Shaping a helical minibinder against a cytosolic protein

One arginine stood out on the target: in the starting model, it met the binder through packing, a hydrogen bond and a salt bridge at once. It belonged to a largely helical cytosolic protein, and facing it was a three-helix minibinder of 63 residues. Every structure and binding verdict here came from computation, not experiment.

The target sequence: MTKKNTITVKQSNKLGFKLTDVKTGLQTLRNYANTLMLAKHAGADNGLLRYETDNFLETVFDMIEIYSNELDRVDFYLLECDNPEELKAYEAEGKGE

The starting binder: MEEIKKEIRKLRKEFSKIDFKAFMEIMQKFPDDEDSDKGIMELLNKIEKIVDLSFELLKEKKE

Predicted starting complex, target first:
């Protein structure tokens, strides 16, 4: 074993799914923001824009916190646990909690 | 590699310095401002960059 920074296929798939979920969620938020920007440029009613902007802001910050926490967990595995045996032990502790 | 890890650490450090509660309160007071929309897009782009770099690092660890 000369590759120190390898992970199992199961671990790789789990981390990959989490990253994909975050990326998809971020793209959804981006599409929402772009829609609001297009509505502003098209001259949409100011009352509707304020209502939709308030809803968007509440949603965005909640989702940013959720995605940041998911990303922190994934990045800990990728940045700090370079040893496959330590990564397995760390993952087992996480599941037990 | 190490360069990818350094960039991820840098971006996460920059992201952790942002006071989101204060930022949200300012943006709620001025919801009609286009700079607020641009600021949100910038935050989303920063997080997505970290995601993309994390994918790159994940691919290297599979080998």
């Amino acid at each position: 074993m000369t590759k120190k920074n390898t992970i199992t296929v199961k671990q790789s798939n789990k981390l990959g799914f989490k990253l994909t979920d975050v990326k998809t969620g971020l793209q959804t938020l981006r599409n929402y923001a772009n829609t609001l920007m297009l509505a502003k440029h098209a001259g949409a009613d100011n009352g509707l824009l304020r209502y939709e902007t308030d809803n968007f802001l509440e949603t965005v910050f909640d989702m940013i916190e959720i995605y940041s926490n998911e990303l922190d967990r994934v990045d800990f595995y990728l940045l700090e646990c370079d040893n496959p045996e330590e990564l397995k032990a760390y993952e087992a502790e996480g599941k037990g909690e | 590699m190490e360069e990818i890890k350094k960039e991820i650490r840098k971006l996460r450090k920059e992201f952790s310095k942002i006071d989101f509660k204060a930022f949200m309160e300012i943006m709620q007071k001025f919801p009609d401002d286009e700079d607020s929309d641009k600021g949100i897009m910038e935050l989303l782009n920063k997080i997505e960059k970290i995601v993309d770099l994390s994918f790159e690092l994940l691919k290297e660890k599979k080998e």

Each step made substitutions in the best binder so far, which we will call the parent sequence.

We began with p.Arg12Ser/p.Ser54Gln. Arg12, in the binder's first helix, reached target Ser68 and Asp72; Ser54, in its third, touched target Leu19 and hydrogen-bonded to Asp75. Relative to the parent sequence, the pair was predicted to disfavor complex formation. Both new residues bonded to target Asp75, and Gln54 added packing on Val74 and Leu78, but contacts loosened elsewhere. Perhaps glutamine crowded a place sized for serine.

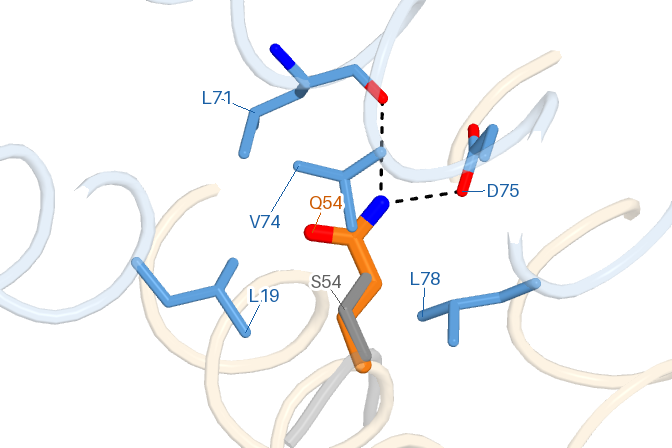
Binder p.Ser54Gln beside target Leu19, Leu71, Val74, Asp75 and Leu78, with the old side chain gray, the new one orange and target residues blue. Here and below, any dashes link polar atoms that lie close in one sampled model; the text follows the consensus of the predictions, so the two can differ.

Next came p.Asp37Gln/p.Met41Phe, in the third helix. Asp37 touched target Met37 and formed a salt bridge with Lys40, while Met41 rested on that arginine, target Arg30. Under these substitutions the modelled interface became stronger, giving a new parent sequence. Gln37 gave up the bridge, but Phe41 spread across target Arg30, Ala33, Asn34 and Met37. The broad ring plausibly covered this surface better than a flexible methionine, though the two effects were not separated.

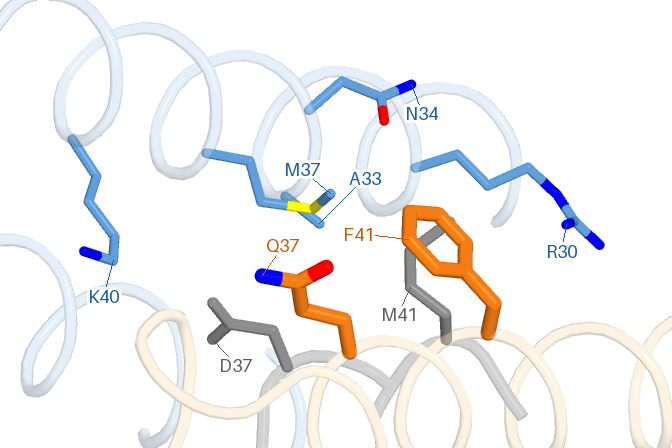
Binder p.Asp37Gln/p.Met41Phe with target Arg30, Ala33, Asn34, Met37 and Lys40.

In p.Phe15Ala/p.Gln37Glu, the first-helix Phe15 had been packing on target Ile64 and Ser68, and Gln37 on target Met37. Evaluated for binding, the pair drew an unfavorable prediction. Glu37 restored the bridge to target Lys40, but Ala15 made no lasting contact. An exposed charge pair, competing with water, apparently could not repay the lost packing.

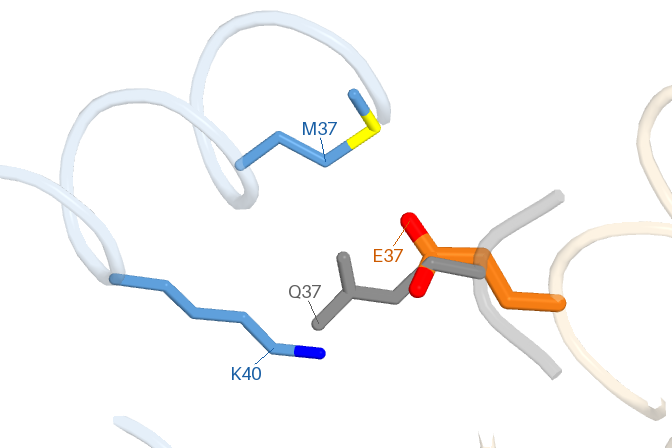
Binder p.Gln37Glu near target Met37 and Lys40, with the old binder superimposed on the new pose.

Then came p.Asn45Asp/p.Lys62Glu. Asn45, in the third helix, hydrogen-bonded to target Arg30, and Lys62, in the tail, lay against target Ser12. The computed consequence for complex formation was no real difference. Asp45 formed a salt bridge with the arginine, and Glu62 a hydrogen bond with the serine. The new charges may have cost as much in shed water as they earned.

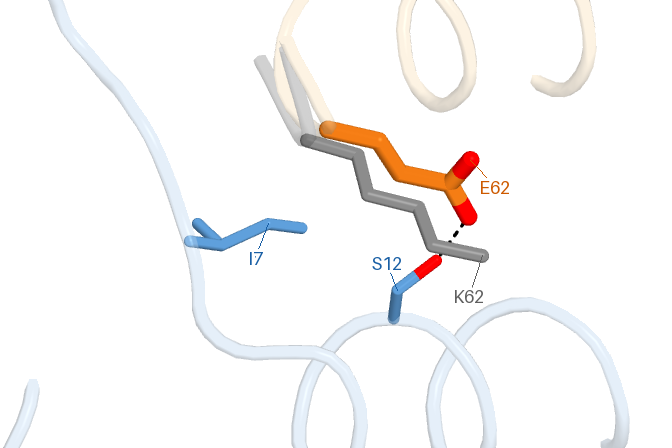
Binder p.Lys62Glu with target Ile7 and Ser12.

The following step was p.Ile8Val/p.Glu48Gln. Ile8, in the first helix, only grazed target Asp75 and Leu79; Glu48, in the third, bridged target Lys23 and Arg30 and packed on Leu26. The predicted hold was neither tighter nor looser. Val8 touched target Leu79, and Gln48 kept only Leu26. Even binder Asp52 lost its bridge to Lys23, suggesting that these charge pairs contributed little.

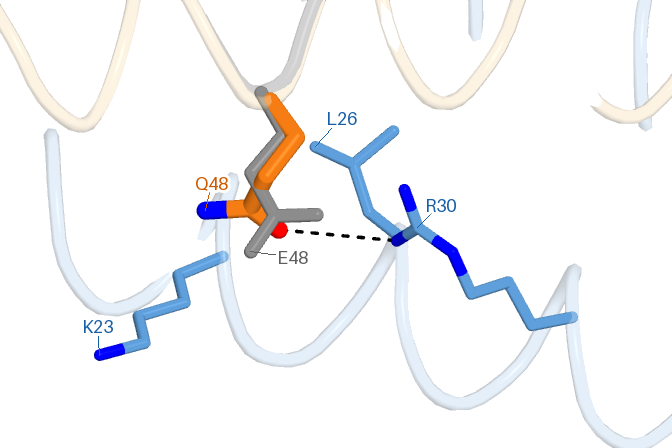
Binder p.Glu48Gln among target Lys23, Leu26 and Arg30.

With p.Phe15Ile/p.Leu44Met, we replaced the ring on target Ile64 and Ser68 and a third-helix leucine on target Leu29 and Arg30. Predicted complex formation seemed unaffected. Ile15 just brushed target Ser68, while the longer Met44 added target Leu26 and Ile64. Binder Phe30 lost packing too, so gains and losses may have cancelled.

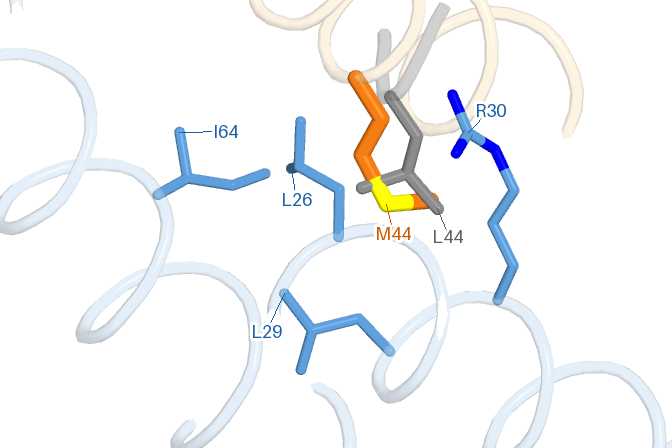
Binder p.Leu44Met with target Leu26, Leu29, Arg30 and Ile64.

At the end of the third helix came p.Leu58Ile/p.Lys61Glu. Leu58 touched target Ser12, Leu15 and Leu78, and Lys61 touched target Ile7 and Leu78. The modelled interface became neither stronger nor weaker. Ile58 exchanged target Ser12 for Leu19, and Glu61 moved to target Asn5. This end seemed able to rearrange, even with a reversed charge.

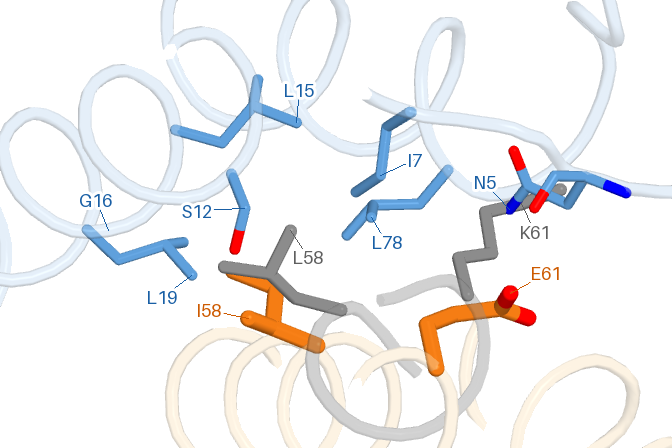
Binder p.Leu58Ile/p.Lys61Glu with target Asn5, Ile7, Ser12, Leu15, Leu19 and Leu78.

We turned to p.Gln28Leu/p.Val51Leu. Gln28, in the second helix, had a backbone hydrogen bond with target Arg50; Val51, in the third, nestled among target Leu19, Val22 and Leu71. The computed call on binding was unfavorable. Leu28 packed on target Leu57 without that bond, and Leu51 traded target Leu71 for Lys23. Leucine may have been too long for the valine's niche, though either substitution could have been responsible.

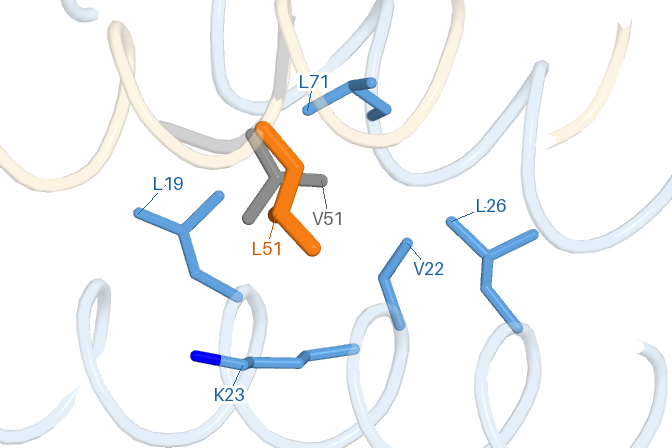
Binder p.Val51Leu among target Leu19, Val22, Lys23, Leu26 and Leu71.

The next step combined p.Phe30Ile/p.Glu48Val/p.Ile50Phe/p.Lys61Thr. Phe30, in the second helix, covered target Ala33, Leu36, Met37 and Phe56. Glu48 bridged target Lys23 and Arg30, Ile50 touched target Leu71, and Lys61 lay on target Ile7 and Leu78. For complex formation, the prediction was a large loss. Ile30 had no stable partner, while Val48 kept target Leu26, Phe50 added Asp75, and Thr61 touched Thr6 and Ile7. Removing the ring from that hydrophobic patch was the likeliest cause, although it was never tested alone.

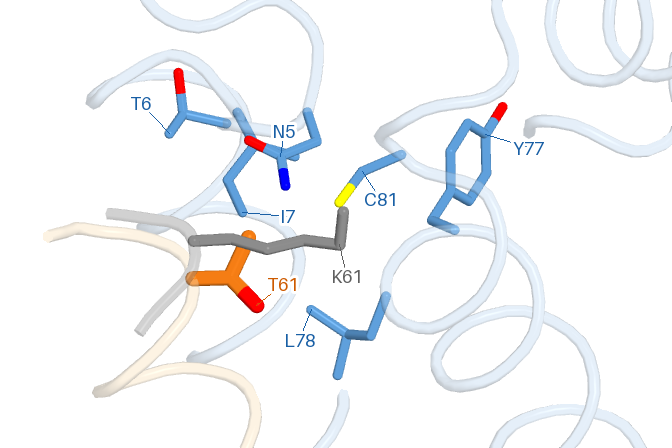
Binder p.Lys61Thr near target Asn5, Thr6, Ile7, Leu78 and Cys81.

In p.Ile8Leu/p.Phe41Val, Ile8 had been skimming target Asp75 and Leu79, while Phe41 spanned the surface from target Arg30 to Met37. The modelled hold came out looser. Leu8 packed more firmly on the same partners, but Val41 reached only target Arg30. As with the original methionine, the smaller footprint suggested that this surface suited a ring.

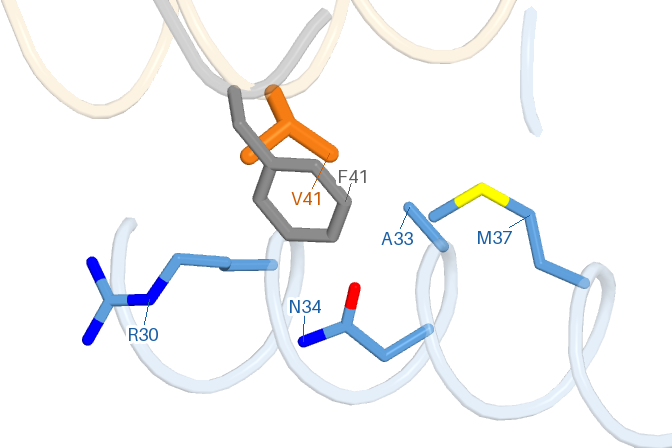
Binder p.Phe41Val facing target Arg30, Ala33, Asn34 and Met37.

Then came p.Pro31Leu/p.Ile47Leu/p.Leu58Ala/p.Lys61Met. Pro31, ending the second helix, touched target Met37, Lys40, Leu49 and Thr53. In the third helix, Ile47 met target Leu26, Leu58 met Ser12, Leu15 and Leu78, and Lys61 met Ile7 and Leu78. The set was predicted to favor complex formation and entered the parent sequence. Leu31 gained target Leu36 and a backbone hydrogen bond to Lys40, and Leu47 reached target Ile64. Ala58 kept only target Leu78, while Met61 packed on Asn5, Ile7 and Leu78 and paired backbones with Ile7. Better nonpolar fit probably helped, with the small alanine perhaps letting the tail settle, but the credit could not be divided.

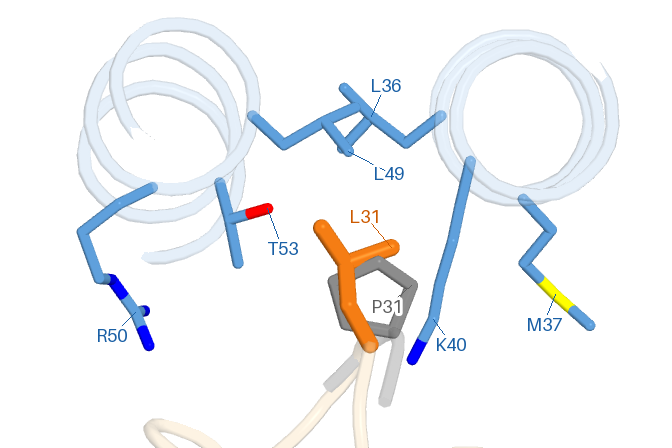
Binder p.Pro31Leu with target Leu36, Met37, Lys40, Leu49, Arg50 and Thr53.

We moved to p.Met27Trp/p.Leu57Gln. Met27, in the second helix, packed on target Leu57, and the binder's own Leu57, in the third, on target Leu78. Under this pair, the computed interface became weaker. Trp27 added target Phe56 and Gln57 still touched Leu78, so the contacts explained little. Tryptophan's bulk, or a polar amide against a leucine, might have been the cost.

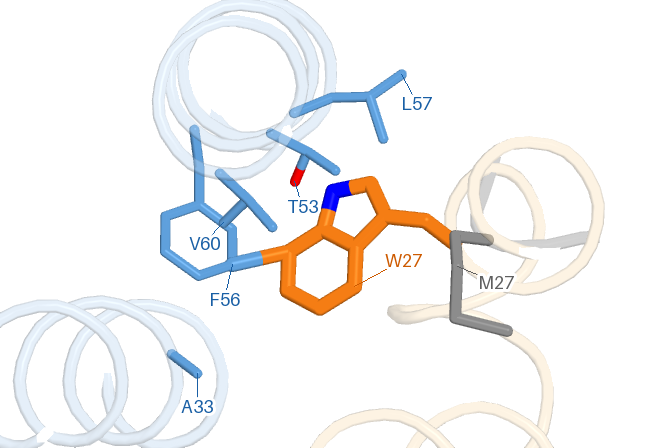
Binder p.Met27Trp near target Ala33, Thr53, Phe56, Leu57 and Val60.

The next pair was p.Arg12Asn/p.Glu48Ile. Arg12 bridged target Asp72 and leaned on Asp75, while Glu48 bridged target Lys23 and Arg30. Assessed for binding, the pair was predicted to be neutral. Asn12 hydrogen-bonded to target Asp75, and Ile48 packed on target Leu26, Gln27 and Arg30. Salt bridges again looked replaceable.

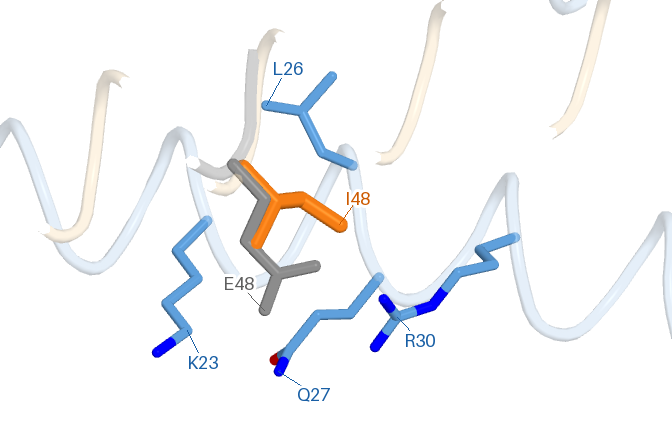
Binder p.Glu48Ile with target Lys23, Leu26, Gln27 and Arg30.

In p.Arg12Asn/p.Ile40Leu, the same arginine left target Asp72 and Asp75, this time alongside a substitution at third-helix Ile40, which packed on target Phe56. The modelled consequence was a gain, and both substitutions joined the parent sequence. Asn12 again bonded to target Asp75, and Leu40 stayed on Phe56. Further along, binder Ala58 gained a backbone hydrogen bond to target Ser12, and binder Glu63 reached target Ile7. Since asparagine had just appeared in a neutral pair, leucine's shape may have mattered, but the local contacts did not show how.

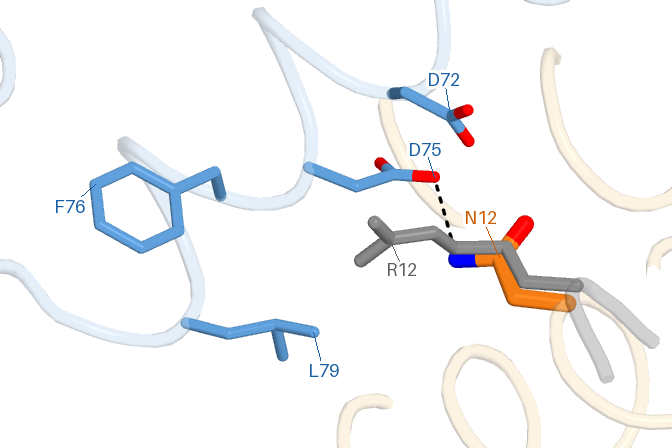
Binder p.Arg12Asn near target Asp72, Asp75, Phe76 and Leu79.

With p.Phe15Leu/p.Met24Glu, we replaced the ring on target Ser68 and a second-helix methionine lying across target Leu57, Val60 and Phe61. The expected hold was looser. Leu15 found no regular partner, and Glu24 retained only target Phe61. A carboxylate probably suited this greasy patch poorly, and losing the ring may have added to the cost.

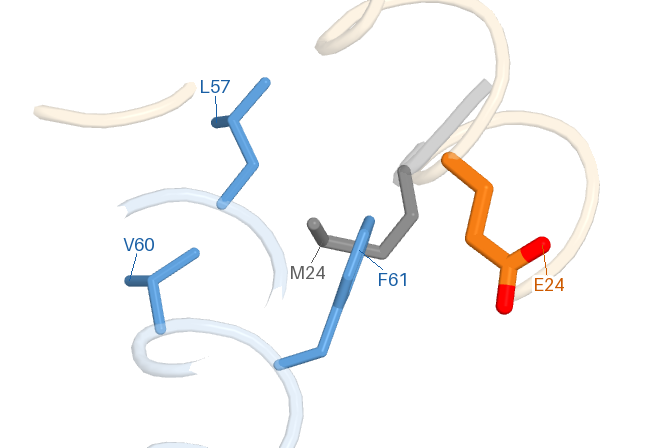
Binder p.Met24Glu facing target Leu57, Val60 and Phe61.

We then took p.Ser54Arg/p.Leu57Gln. Ser54 touched target Leu19 and bonded to Asp75, and binder Leu57 rested on target Leu78. Relative to the parent sequence, the pair was predicted to strongly disfavor complex formation. Arg54 bridged target Asp75 but lay among Leu19, Leu71 and Leu78, while Gln57 stayed on Leu78. Burying a long charged chain among leucines was probably costly, though Gln57, present in an earlier loss too, could have shared the blame.

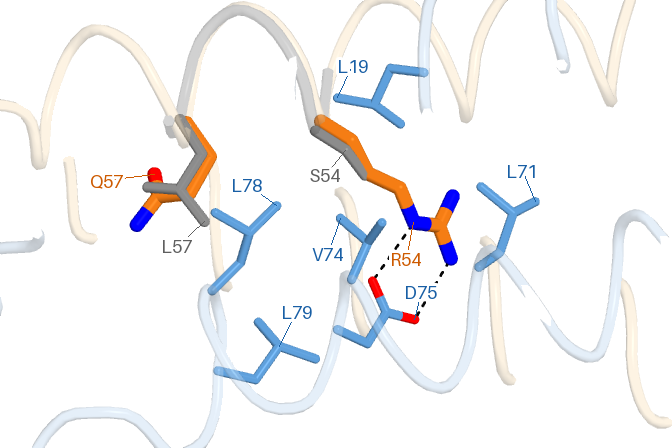
Binder p.Ser54Arg/p.Leu57Gln with target Leu19, Leu71, Val74, Asp75, Leu78 and Leu79.

The best design overall therefore carried p.Arg12Asn/p.Pro31Leu/p.Asp37Gln/p.Ile40Leu/p.Met41Phe/p.Ile47Leu/p.Leu58Ala/p.Lys61Met. It was predicted to bind far better than the start, with a confidently modelled interface.

Its sequence: MEEIKKEIRKLNKEFSKIDFKAFMEIMQKFLDDEDSQKGLFELLNKLEKIVDLSFELAKEMKE

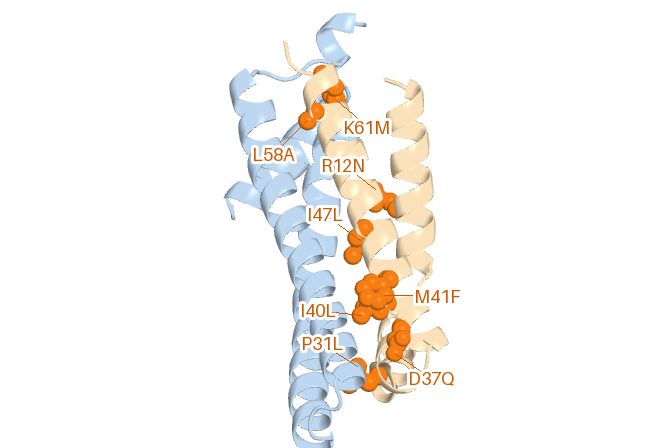
The whole final complex, with the target pale blue, the binder pale orange and side chains that differ from the start as orange spheres.

So what did this target want? With the caution that substitutions always came in groups, the predictions favored well-fitted hydrophobic packing. That meant aromatic rings at binder positions 30 and 41, over the surface around target Ala33 and Met37, and leucines at 31, 40 and 47, against target Leu36, Phe56 and Leu26. It meant methionine at 24, on target Leu57, Val60 and Phe61, and a nonpolar residue at 57, on target Leu78. Compact residues suited binder positions 51 and 54, with valine among the target's leucines and serine bonded to Asp75. The best model also had binder Phe15 on target Ser68, Asn12 on target Asp75, and Ala58 and Met61 drawn against the target's N-terminal stretch.

The predictions argued against shrinking the rings at 30 and 41, enlarging positions 51 and 54, or putting polar groups on hydrophobic patches. Added salt bridges brought no predicted gain, and even target Arg30 seemed better served by a ring lying across it than by another opposing charge.